# Mutating a minibinder against a Burkholderiaceae oxidoreductase molybdopterin-binding domain-containing protein

Target sequence: MELAHSIPVRSALLDGPVVEIGGAVERPLTLDLAALREFARASIEPFDLVCFSTGRYIRPMGSYRGVQVRVLLDAAGVRRPGNTDFKRTVFLAQAHDGYAVTFSWHELFNTAIGAQVIVAYECEDRELGVEDGLPVLVSGADTVHAPRHMKRLVRVDAHILGQPHR

Starting binder, 83 residues: GSAAFELDREMEEILQRYLREVRRAPSEEFQRIFRRAERELEEAFRRYAPRLSYLQRHDAEDLQDAMLRQVVEAIAELLEERQ

Here is the predicted structure of the unmutated complex.
Amino acid sequence: MELAHSIPVRSALLDGPVVEIGGAVERPLTLDLAALREFARASIEPFDLVCFSTGRYIRPMGSYRGVQVRVLLDAAGVRRPGNTDFKRTVFLAQAHDGYAVTFSWHELFNTAIGAQVIVAYECEDRELGVEDGLPVLVSGADTVHAPRHMKRLVRVDAHILGQPHR
Amino acid sequence: GSAAFELDREMEEILQRYLREVRRAPSEEFQRIFRRAERELEEAFRRYAPRLSYLQRHDAEDLQDAMLRQVVEAIAELLEERQ
Repeated sequence: MELAHSIPVRSALLDGPVVEIGGAVERPLTLDLAALREFARASIEPFDLVCFSTGRYIRPMGSYRGVQVRVLLDAAGVRRPGNTDFKRTVFLAQAHDGYAVTFSWHELFNTAIGAQVIVAYECEDRELGVEDGLPVLVSGADTVHAPRHMKRLVRVDAHILGQPHR
Repeated sequence: GSAAFELDREMEEILQRYLREVRRAPSEEFQRIFRRAERELEEAFRRYAPRLSYLQRHDAEDLQDAMLRQVVEAIAELLEERQ
């Protein structure tokens, strides 16, 4: 048993993950773990991690818990300068190492997929640590989970694609 | 076969060899065996990486992590049994 009496406080840049919500939003957010926990918590059913490229079974994953990406985007206020811009909006999620995936506005806000896309900070009622990839982006409704199972998520940015020419 | 399938096969062969070695080894050798497993899996990944797509490298990293977890689990089970 190492230090039994107290946990030292460290700076946010050294201690904890920070997730930024940005791009075409009204109110960009910078969220540490404590801020993520202030949002309503959602759970993802357990799933098997399988390689997309080979079909190789990797390992079972437990029930992740966290906050839905759509809830964070709602808090940031996805911009709609034109009335129909949401139809052309995508969200780029990026990990600390540059790995990136996208979600469409429709996936998150207009299909059942969105309920199962979370920024996770717990799994099986255990807090995730840096060694587990805190925080983990999980897309629970994917047919093959691995491509959008993203360790060390650092940001989600809204992009309105294909701006009309004037 | 593609580079991704070749790497998968090589990583599986590496994993199975180290799991057998761990089961036969005295407990004081477990850390050294784990480090060798880690190194060999990383070296295999690096040899194939230039021939892998972005997605294939992501898959291979997840597989590498899962295989190292299996070695750790085997070590933990043996330590419990040998108490």

The site on this oxidoreductase protein centred on three stretches of strand and loop: Leu49 to Arg59, Asp97 to Ala100, and Ala146 to Lys151. The starting binder engaged them mainly through helix 3, while helix 1 reached the target's Thr54 and Arg56.

All structures and effects here were predicted by computation and judged at the interface, not measured. Each variant was built on, and compared with, the best design so far, called the incumbent.

## A4I

A4I, in helix 1, left predicted binding about the same. Alanine had only grazed the target's Ser53 and Thr54, whereas isoleucine rested against both. Contacts elsewhere came and went, and losses such as the salt bridge from binder Asp62 to target Lys151 may have offset the gains. The mutation was not kept.

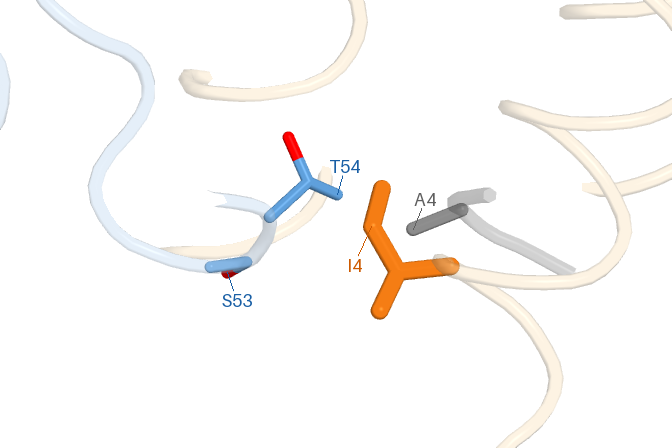
A4I beside target Ser53 and Thr54, with the old side chain in gray, the new one in orange and target residues in blue. Each close-up shows one of several predicted models, with close polar atoms joined by dashes; only those that persist from model to model count as bonds in the text.

## H58F

The predicted effect of H58F, in helix 3, was negative. Histidine had lain against target Tyr99 and hydrogen-bonded to the backbone of Ala146 and His149. Phenylalanine cannot make those bonds, a plausible cause, although its own placement was too uncertain to interpret.

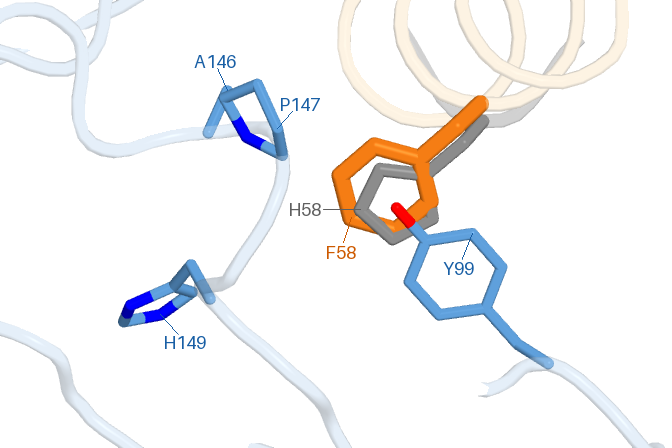
H58F with target Tyr99, Ala146, Pro147 and His149.

## D62L

With D62L in helix 3, the binder was predicted to bind much more tightly. Aspartate had touched target Leu49 and paired with Lys151; leucine kept Leu49 and added Ala146. The binder shifted, its Tyr54 lost a hydrogen bond to the target backbone, and its Asp65 took over the Lys151 salt bridge. The design thus seemed to gain nonpolar contact without sacrificing a charge pair, and it became the incumbent.

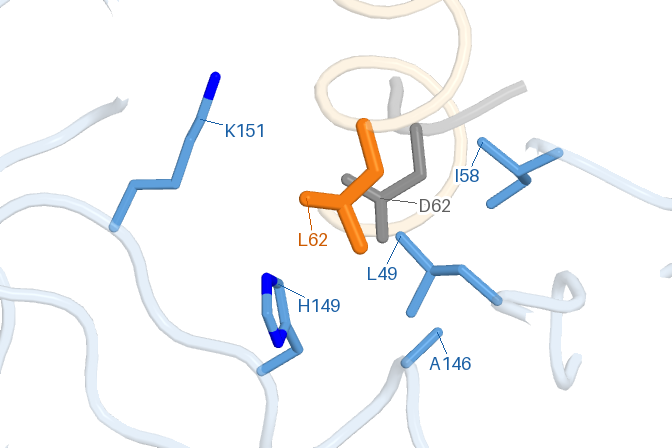
D62L with target Leu49, Ile58, Ala146, His149 and Lys151.

## H58R and A76F

Together, H58R and A76F in helix 3 were expected to hurt badly. Arginine stayed against target Tyr99 and formed a salt bridge with Asp97, but lost the Pro147 contact and both backbone hydrogen bonds. Binder position 76 traded contact with target Ile7 for a glancing touch on Leu3, and the binder moved. The lost bonds were a likely cause, though neither mutation was tested alone.

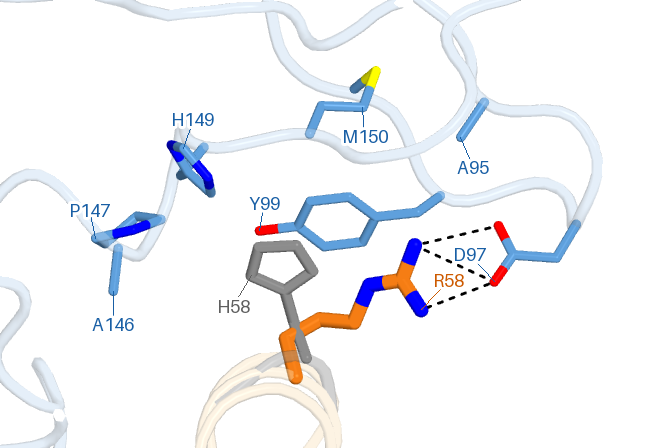
H58R with target Asp97, Tyr99, Ala146, Pro147 and His149.

## L63F

The helix 3 variant L63F was predicted to bind more weakly. Leucine had leaned on target Arg56, and phenylalanine reached Ile58 as well. The contacts did not explain the loss; perhaps a rigid ring fitted this space less well.

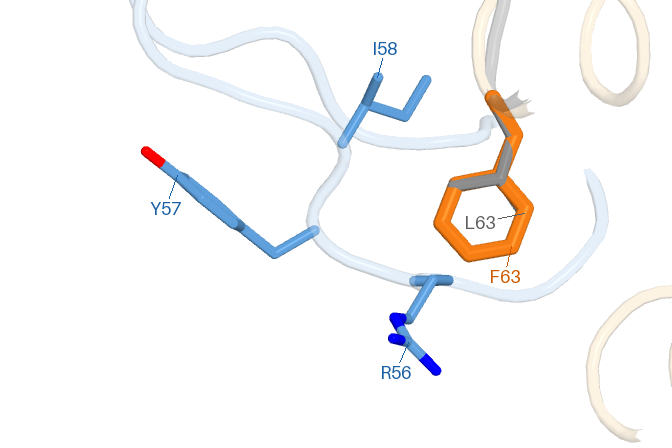
L63F near target Arg56, Tyr57 and Ile58.

## R69Y

R69Y, further along helix 3, had a negative predicted effect. Tyrosine preserved contact with target Arg59 and removed the positive charge beside it, but gave up arginine's salt bridge to target Asp132. In this background, that bridge may have outweighed the repulsion.

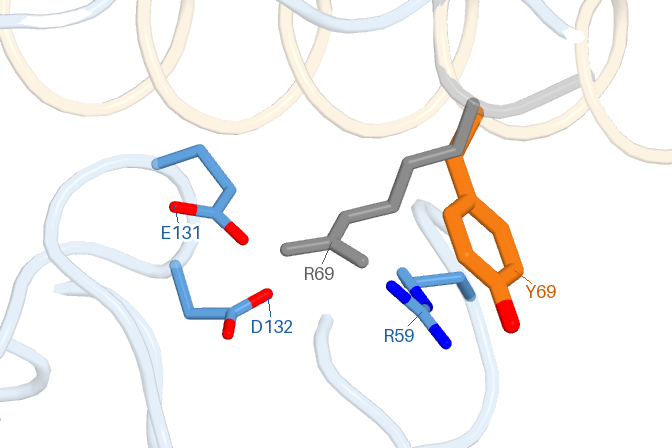
R69Y near target Arg59, Glu131 and Asp132.

## A66G and A76K

The helix 3 pair A66G and A76K was expected to help, and both entered the incumbent. Binder Ala66 had sat against target Ile58 and Arg59, which glycine only brushed. Lys76 lost alanine's contact with target Ile7 and found no lasting partner. These reduced contacts did not explain the gain, and neither mutation could be credited separately.

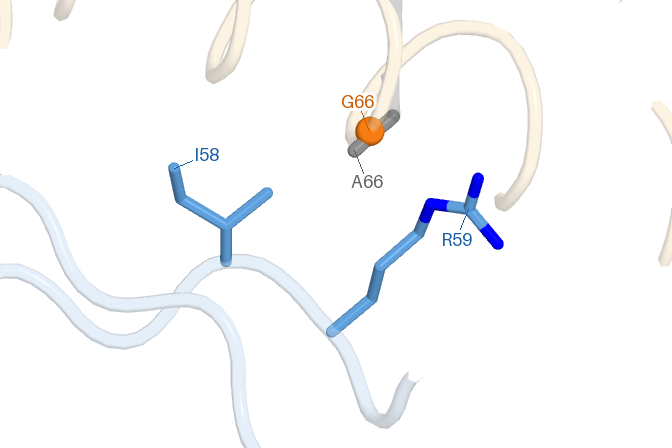
A66G beside target Ile58 and Arg59.

## D59E

The predicted effect of D59E, in helix 3, was positive, and it was carried forward. Like aspartate, glutamate touched target Cys51 and Phe52 and hydrogen-bonded to the Ser53 side chain and the backbone of Phe52 and Ser53. It also reached target Ala146, while binder Leu62 gained contact with target Lys151. The extra methylene probably let the acid span two target loops with its hydrogen bonds intact.

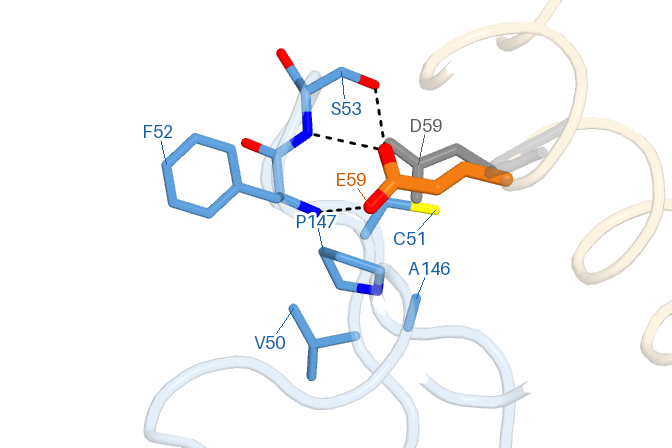
D59E with target Cys51, Phe52, Ser53 and Ala146.

## L79Q

L79Q, near the end of helix 3, was predicted to be roughly neutral and was not adopted. Neither side chain held a persistent contact with the target, which probably explained the indifference.

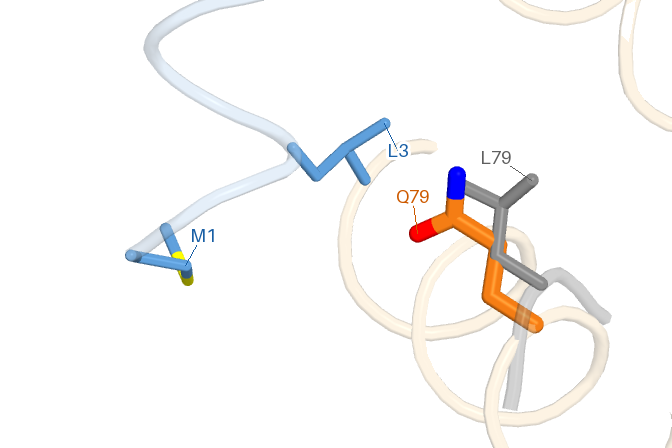
L79Q with target Met1 and Leu3.

## R69Y on the updated incumbent

This time, R69Y made little difference to predicted binding, and arginine stayed. Tyrosine again lost the bridge to target Asp132, but touched Pro60 as well as Arg59, while binder Leu62 and Leu63 each lost a contact. In this incumbent the arginine lay near target Lys151 as well as Arg59, so removing its charge may have brought more relief.

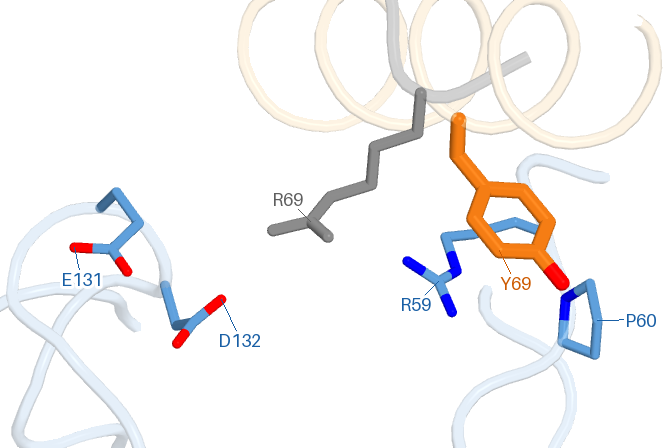
R69Y with target Arg59, Pro60, Glu131 and Asp132.

## A4F

A4F, in helix 1, was expected to hurt. Phenylalanine settled against target Thr54, which alanine had scarcely reached, so the contacts offered no clear cause. As with isoleucine, filling this space brought no benefit.

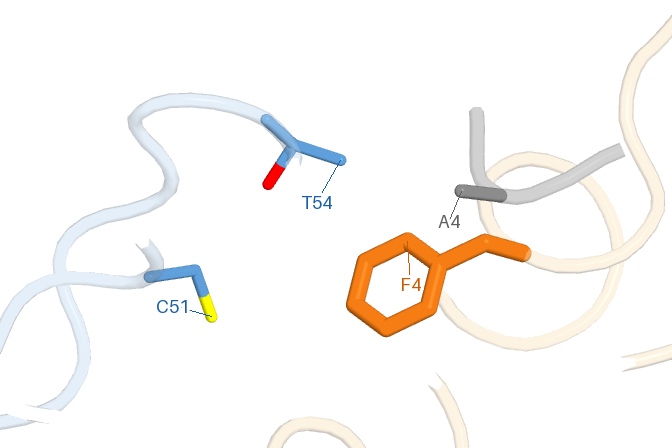
A4F near target Cys51 and Thr54.

## L62T

Introducing L62T into helix 3 gave a variant predicted to bind more weakly. Leucine had contacted target Ala146, His149 and Lys151, whereas threonine met Leu49 and Ile58. Like the original aspartate, it was probably too short and polar to cover the Ala146 loop well.

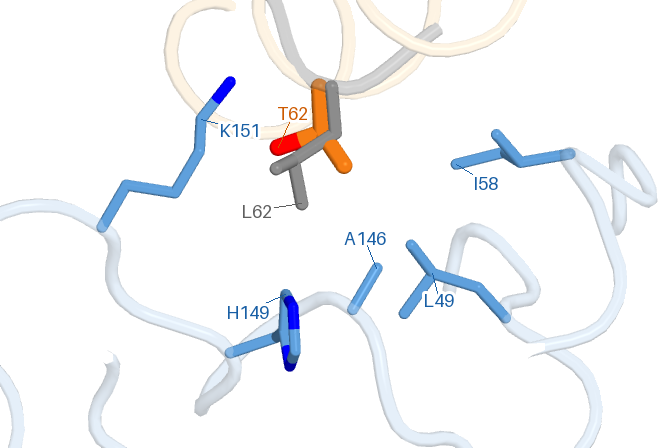
L62T with target Leu49, Ile58, Ala146, His149 and Lys151.

## L63Y

L63Y, in helix 3, had a strongly negative predicted effect. Tyrosine touched target Arg56 and Ile58, just as leucine had. Binder Glu12, however, lost its salt bridge to target Arg56, and new hydrogen bonds elsewhere, to target Thr54 and Glu131, did not compensate. Alongside L63F, this suggested that aromatic bulk was poorly accommodated beside Arg56.

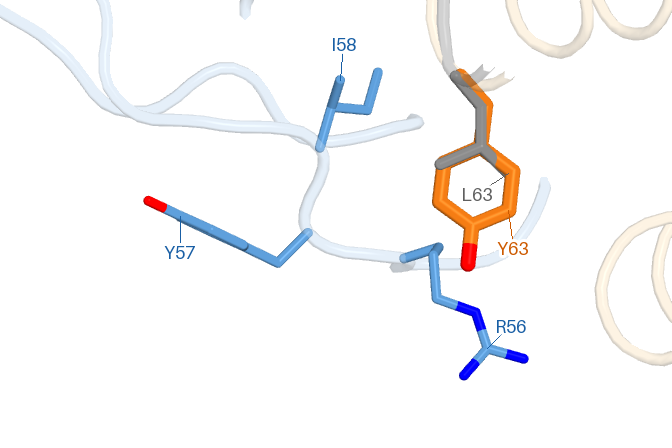
L63Y near target Arg56, Tyr57 and Ile58.

## D8E and Y54M

Combining D8E in helix 1 with Y54M in helix 3 left predicted binding essentially unchanged, and neither was kept. Glu8 still touched target Arg56 but exchanged that salt bridge for contact and a hydrogen bond with Thr54. Met54 remained against target Tyr99 without tyrosine's hydrogen bonds to the Gly98 and Ala100 backbone, and binder Leu55 lost contact with target Phe52. The mutations may have cancelled out, or each may have mattered little.

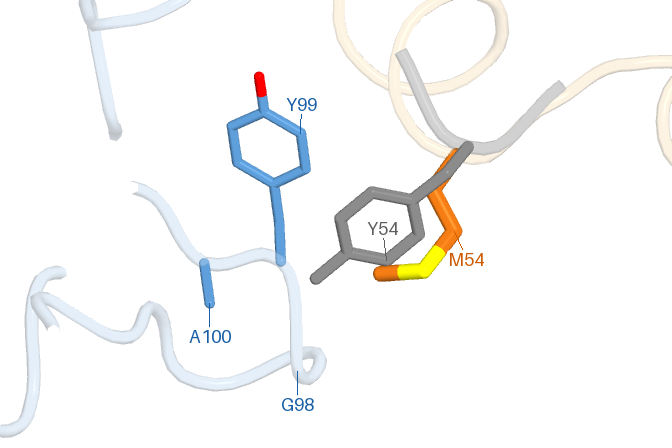
Y54M beside target Gly98, Tyr99 and Ala100.

## F30V and R35L

F30V and R35L, both in helix 2, were together expected neither to help nor to hurt, so the incumbent stood. Neither position engaged the target consistently, before or after mutation.

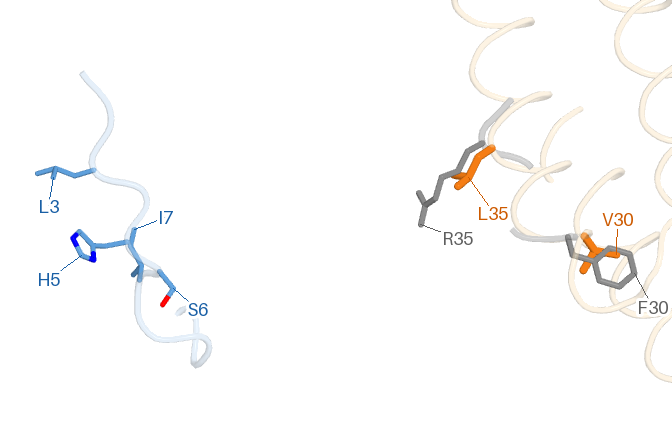
R35L and F30V with target Leu3, His5, Ser6 and Ile7.

## H58F on the updated incumbent

H58F was again predicted to weaken binding. Phenylalanine kept histidine's contacts with target Tyr99 and Pro147 but lacked the backbone hydrogen bonds to Ala146 and His149. Binder Leu62 also lost touch with target His149. A ring alone was apparently insufficient: every replacement tried here lost those bonds or could not form them.

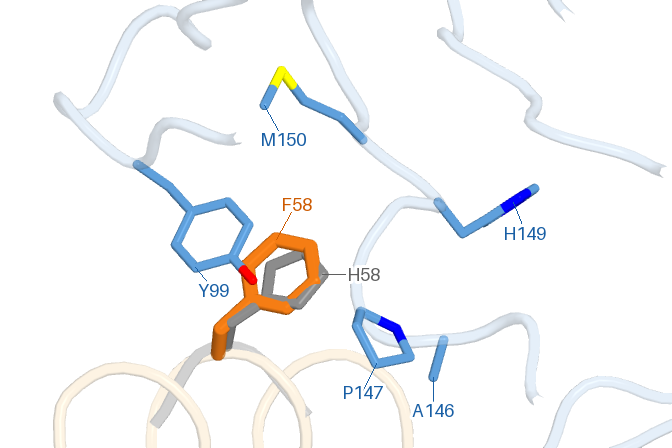
H58F with target Tyr99, Ala146, Pro147, His149 and Met150.

## The resulting design

The best design carried D59E, D62L, A66G and A76K. It was predicted to bind much more tightly than the starting binder, with a confidently modelled interface.

Final sequence: GSAAFELDREMEEILQRYLREVRRAPSEEFQRIFRRAERELEEAFRRYAPRLSYLQRHEAELLQDGMLRQVVEAIKELLEERQ

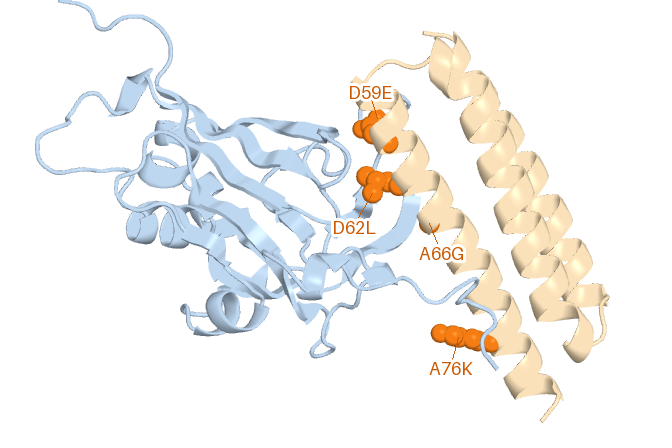
The final complex, with the target in pale blue, the binder in pale orange and side chains that differ from the start as orange spheres.

## What this target wanted from a binder

The predictions favored a helix 3 that combined hydrogen bonds to the target's backbone with aliphatic packing. On the binder, that meant histidine at 58 for the target's Ala146 loop, glutamate at 59 for its Phe52 loop, and leucines at 62 and 63. Gly66 and Lys76 were favored as a pair.

Around that core, binder Tyr54 and Leu55 covered target Tyr99, Phe52 and Pro147, and binder Phe5 met target Thr54. Binder Asp8 and Glu12 paired with target Arg56, binder Asp65 with Lys151, and binder Arg69 with Asp132, although Arg69's advantage over tyrosine depended on the background.

The predictions argued against phenylalanine at binder position 58 (and probably arginine), short polar residues at 62, and aromatic rings at 63 or 4. Mutations at 30, 35 and 79, off the interface, brought no predicted gain.